The target is a heavy metal-responsive transcriptional regulator from a Chloroflexota bacterium.

Target sequence: MSKPRDRLRIGDVARESGVSVKALRYYETLGLVSPSGRTEAGYRLYSDDSLDRLRFVHQAQALGLPLRDIGEIIRIREGGRTPCEHVRGLVARQITALDAKVEQLDDLRRRLVALQSSLQQSDNGQLAAGIICPCLQAESEHSSVNGQHRAEPGLARHWTGRGPSTVTA

Starting binder: QFLLFDDEEQREHAKEFFRTLDELFDELASKLGFDPDEDDDDDGDAAFNAVIQYVQRRFSGYFSEDQMDYLFAIYFQRNDDQ

Every structure, and every gain, loss or lack of change described here, is computed rather than measured.

## Variant 1

Problem: What happens when the starting binder takes D40I in a loop and F76Y in helix 3?

Solution: Predicted affinity falls sharply, and no reliable pose emerges. Isoleucine cannot reproduce D40's salt bridge to target R44, while tyrosine adds a hydroxyl to a ring that rested against target K22, A23 and Y26. Either could be responsible, and neither is kept.

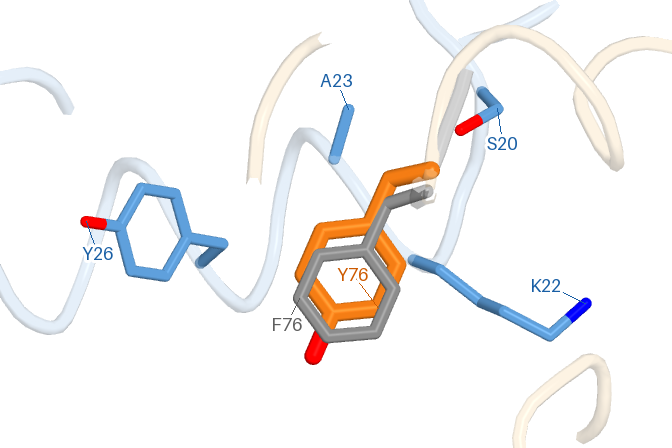
F76Y laid onto the earlier pose near target S20, K22, A23 and Y26, with the old side chain gray, the new one orange and target residues blue. These views use one predicted model apiece and draw its polar contacts as dashes; the text goes by what most predictions agree on, which may be fewer bonds.

## Variant 2

Problem: How does the binder fare with D40E?

Solution: The modelled interface improves. Glutamate keeps the salt bridge to target R44 and the packing against Y43, and a backbone hydrogen bond to target R38 appears. The longer acid probably fits this arginine-rich patch more comfortably. This variant becomes the working design.

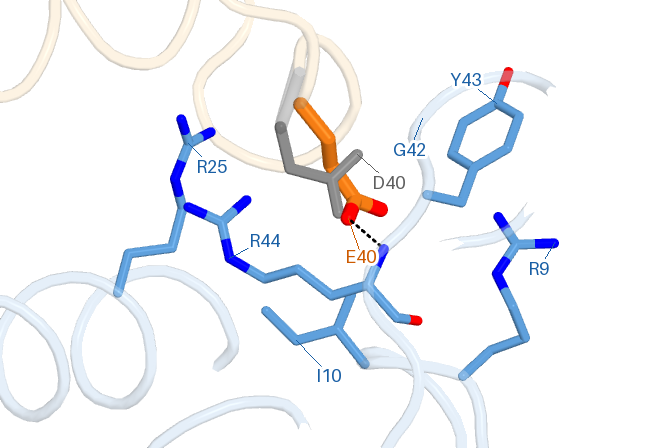
D40E among target R9, R25, Y43 and R44.

## Variant 3

Problem: What does Q1P do at the binder's N-terminus?

Solution: Predicted affinity holds steady. Glutamine only grazed target G64 and Q94, and proline only grazes A62. Binder F2 settles against target L98 without evident benefit, and the mutation is dropped.

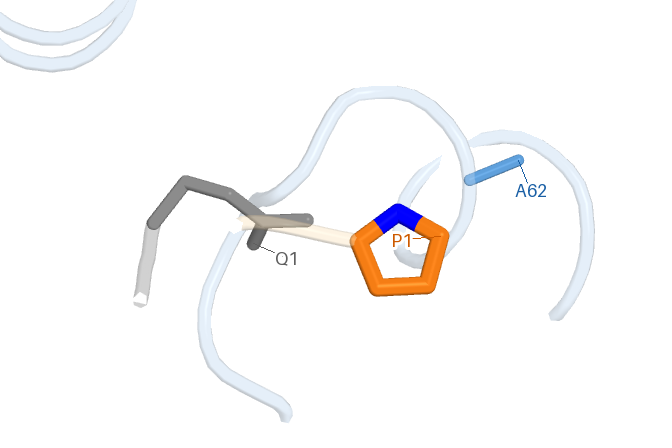
Q1P near target A62, with the old binder laid onto the new pose.

## Variant 4

Problem: What follows from pairing G44I in helix 2 with D80S in the C-terminal loop?

Solution: The modelled interface deteriorates, so both are discarded. Serine packs against target S20, where D80 had no stable contact in the working design. However, G44's backbone hydrogen bond to target R25 disappears, as does the salt bridge from binder D37 to target K22. Isoleucine's bulk may be the cause, though it is not tested alone.

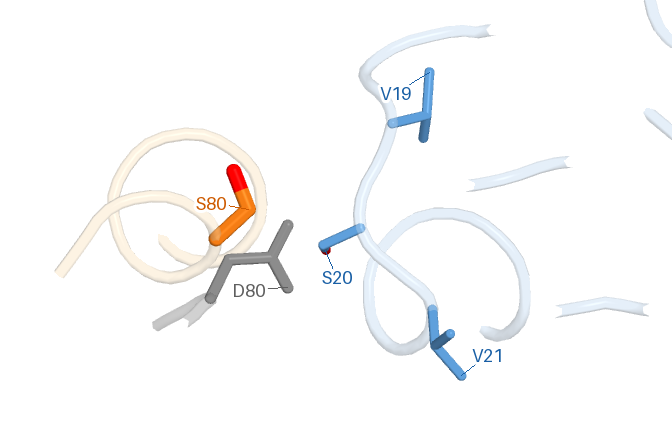
D80S beside target V19, S20 and V21.

## Variant 5

Problem: Does L4I, near the binder's N-terminus, matter?

Solution: Predicted affinity is essentially unchanged. Leucine had no lasting target contact, and its isomer merely brushes target G161. The working design stays as it is.

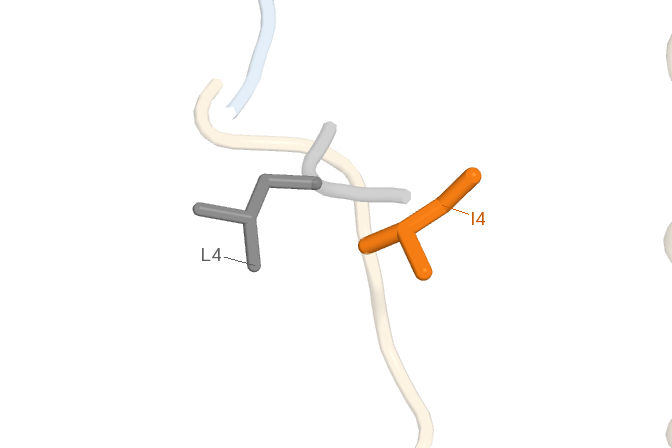
L4I with the old binder laid onto the new pose and no target residue close enough to draw.

## Variant 6

Problem: What is the effect of G44K in helix 2?

Solution: Predicted affinity falls, and glycine stays. Lysine finds no stable partner, while the backbone bond to target R25 and binder D37's salt bridge to target K22 both vanish. Charge repulsion may contribute, but the same losses accompanied isoleucine, which suggests a shortage of room.

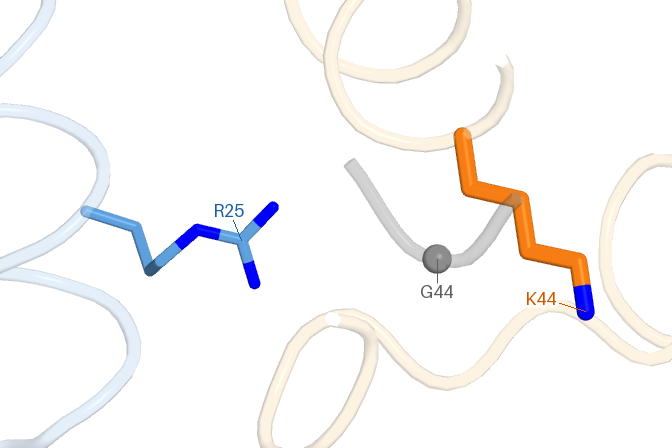
G44K next to target R25.

## Variant 7

Problem: What comes of combining L4I with D81P, near the binder's opposite end?

Solution: The modelled interface improves, and both mutations enter the working design. Neither old residue had a steady contact; now I4 brushes target V167 and P81 brushes target K22. The pose shifts, and binder F2 meets target L98. Since L4I alone was neutral, D81P or the pairing likely matters, but such light contacts do not explain the gain.

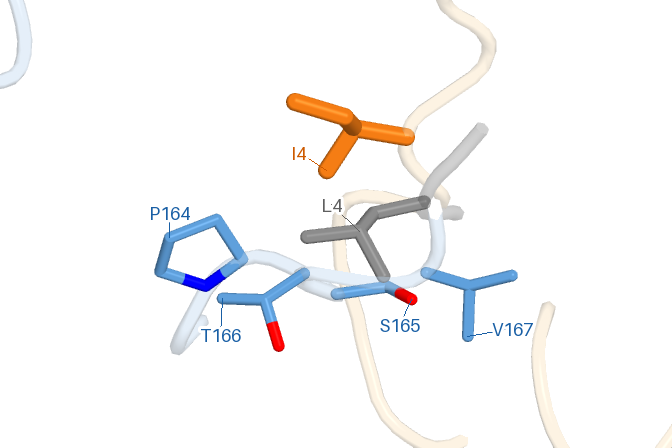
L4I near target P164, S165, T166 and V167.

## Variant 8

Problem: How does D39E play out in the binder's acidic loop?

Solution: Predicted affinity drops steeply, and D39 is retained. Position 39 still makes its backbone hydrogen bond to target R25, but neighboring E40 loses its salt bridge to target R44. The added length may disturb the loop's shape even though the charge is conserved.

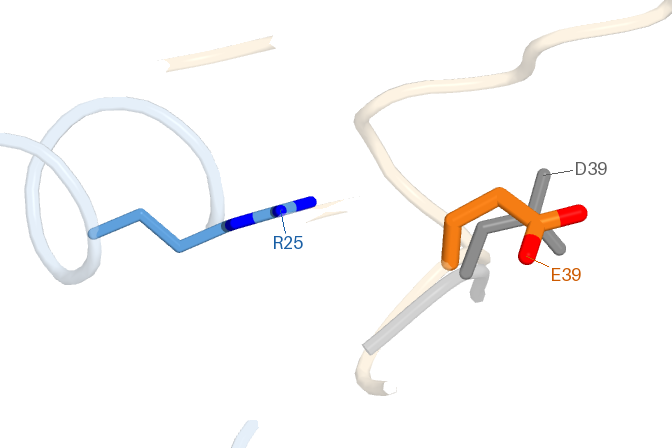
D39E beside target R25.

## Variant 9

Problem: What happens with Q77A in helix 3?

Solution: The modelled interface deteriorates severely, so glutamine stays. Q77 hydrogen-bonded to the backbone of target G18 and S20 and lay against V19; alanine lacks the reach and the amide for this. The pose shifts and the acidic loop trades partners, with binder E40 losing target R9 and R38. Q77 appears to anchor the arrangement.

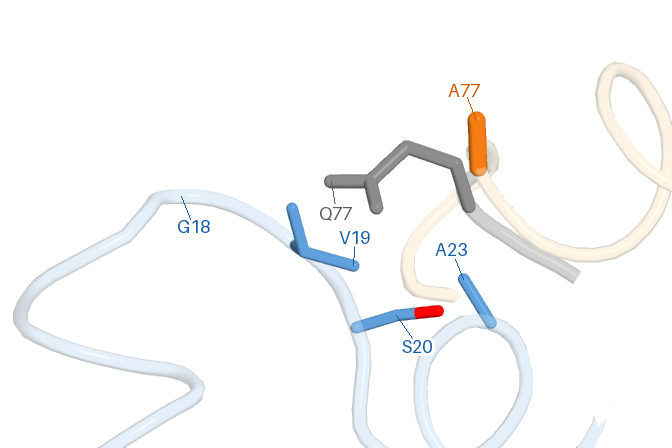
Q77A near target G18, V19, S20 and A23.

## Variant 10

Problem: How do R11Q in helix 1 and M68E in helix 3 affect the design?

Solution: Predicted affinity falls a long way, and neither is adopted. Position 11 has no steady target contact either way, and M68's light touch on target Y26 is gone. As the pose moves, binder E40, D69 and Q77 lose contacts with target R44, L30 and G18, respectively. The damage seems indirect and cannot be assigned to either mutation.

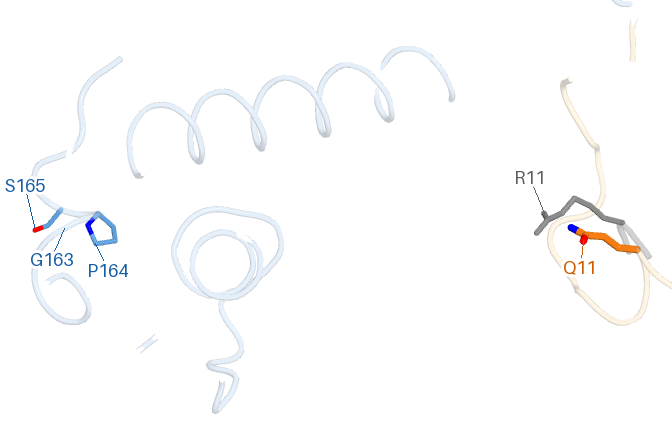
R11Q near target G163, P164 and S165.

## Variant 11

Problem: What does F48W do in helix 2?

Solution: The modelled interface deteriorates. Tryptophan keeps phenylalanine's packing against target R25 and Y26 and adds K22, but binder G44 loses its backbone bond to target R25. The larger ring may crowd that region, and F48 remains.

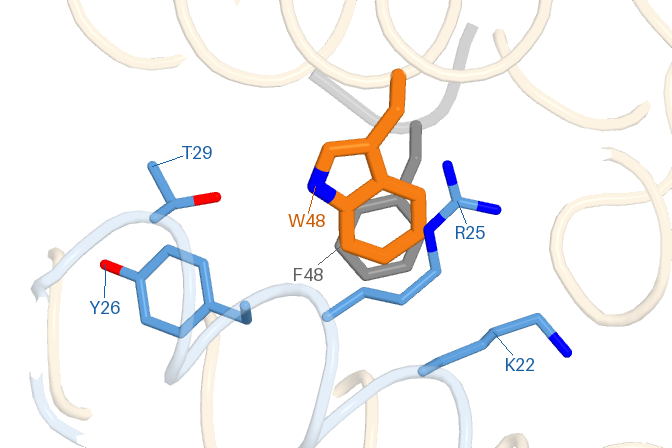
F48W among target K22, R25, Y26 and T29.

## Variant 12

Problem: How does the design respond to F2R in its N-terminal loop?

Solution: Predicted affinity stays about level. Phenylalanine lay against target G64, Q94 and L98, whereas arginine holds no stable contact, so that packing seems dispensable. The mutation is not carried forward.

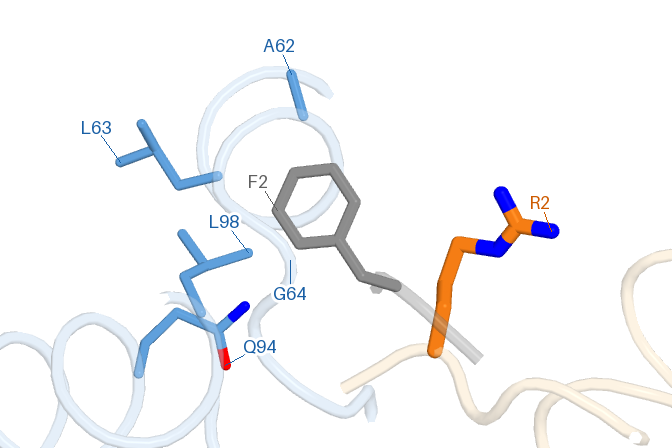
F2R near target G64, Q94 and L98.

## Variant 13

Problem: What about F5Y in the same loop?

Solution: The modelled interface is neither better nor worse, and F5 stays. Neither ring engages the target steadily. The pose shifts and binder F2 leaves target L98, again at no apparent cost.

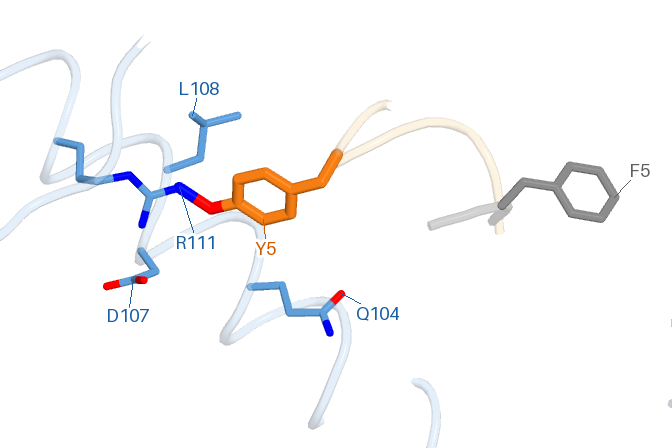
F5Y near target Q104, D107, L108 and R111, with the old binder laid onto the new pose.

## Variant 14

Problem: What results from E40N in the acidic loop together with A73F in helix 3?

Solution: Predicted affinity falls, and both are set aside. Neutral asparagine gives up E40's salt bridges to target R9 and R44 and rests against R25 instead. In a shifted pose, F73 meets target H58, Q61 and A62, whereas alanine grazed Y26, Y27 and L67. Binder E65 also loses its salt bridge to target R68. Lost charge, added bulk or both could be responsible.

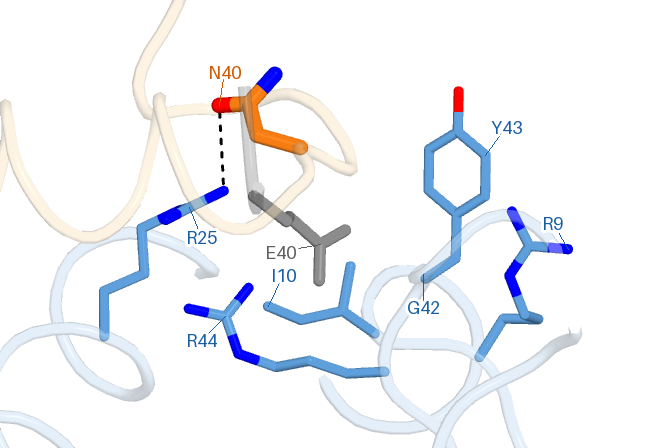
E40N among target R9, R25, Y43 and R44.

## Variant 15

Problem: How does F5L in the N-terminal loop fare alongside F76H in helix 3?

Solution: The modelled interface deteriorates greatly, and neither is kept. Position 5 still has no stable contact. F76 packed against target K22, A23 and Y26 and made a backbone bond to S20, but the smaller, more polar histidine only skims S20 and K22. Binder Q77 also loses its bonds to target G18 and S20. F76H is the likelier cause, though it is not isolated.

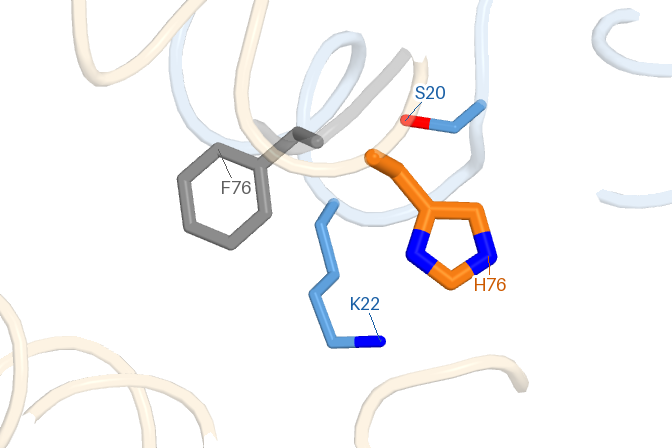
F76H near target S20 and K22, with the old binder laid onto the new pose.

## Variant 16

Problem: What is the effect of A73V in helix 3?

Solution: Predicted affinity rises, and valine joins the working design. Alanine only grazed target Y26, Y27 and L67, while valine packs against Y26, probably filling space beside the ring. The pose adjusts: binder D69 also packs against target Y26, and binder F48 moves from that ring to target K22.

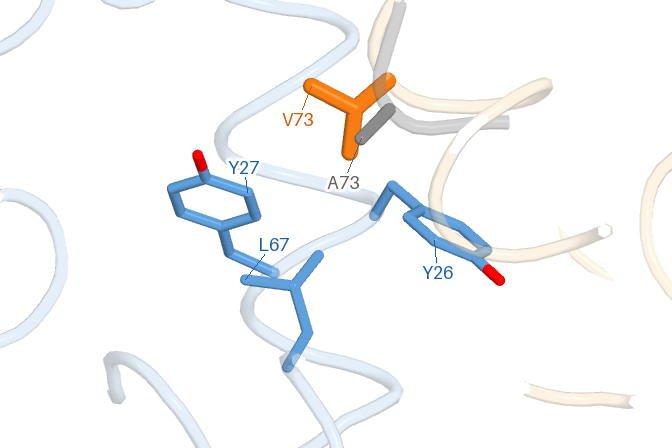
A73V beside target Y26, Y27 and L67.

## What the predictions favor

The best design carries L4I, D40E, A73V and D81P. Its modelled interface is confident and far better than that of the start.

Final binder: QFLIFDDEEQREHAKEFFRTLDELFDELASKLGFDPDEDEDDDGDAAFNAVIQYVQRRFSGYFSEDQMDYLFVIYFQRNDPQ

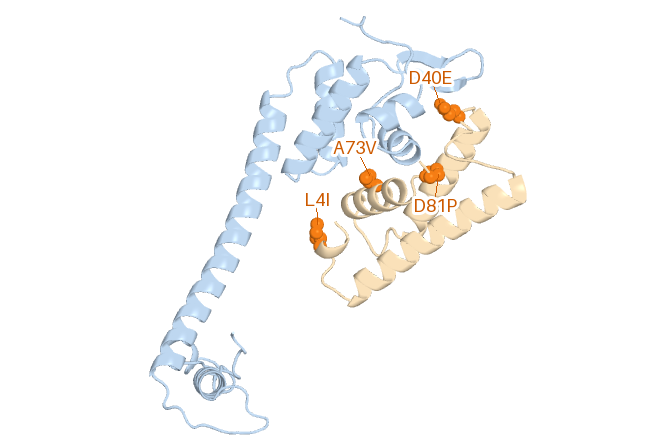
The final complex, with the target pale blue, the binder pale orange and the side chains that differ from the start as orange spheres.

The predictions favor acidic residues facing the target's basic patch. Binder D37 pairs with target K22, E40 with R9 and R44, and D45 with R25, R38 and R44. Length matters as well as charge: glutamate is preferred at binder position 40, but aspartate at 39. Glycine at 44 keeps its backbone bond to target R25.

Around target K22 and Y26, the models favor well-fitted hydrophobic side chains: binder F48, I52, F72, V73 and F76. Polar groups flank them, with binder Q77 bonding to the backbone of target G18 and S20, and binder D69 to target Y26 and R68.

The changes to avoid are bulk at binder position 44, tryptophan at 48, glutamate at 39 and alanine at 77. Removing the charge at 40 or replacing F76 also looks unfavorable, though these are tested only in pairs. Single mutations near the binder's N-terminus make little predicted difference.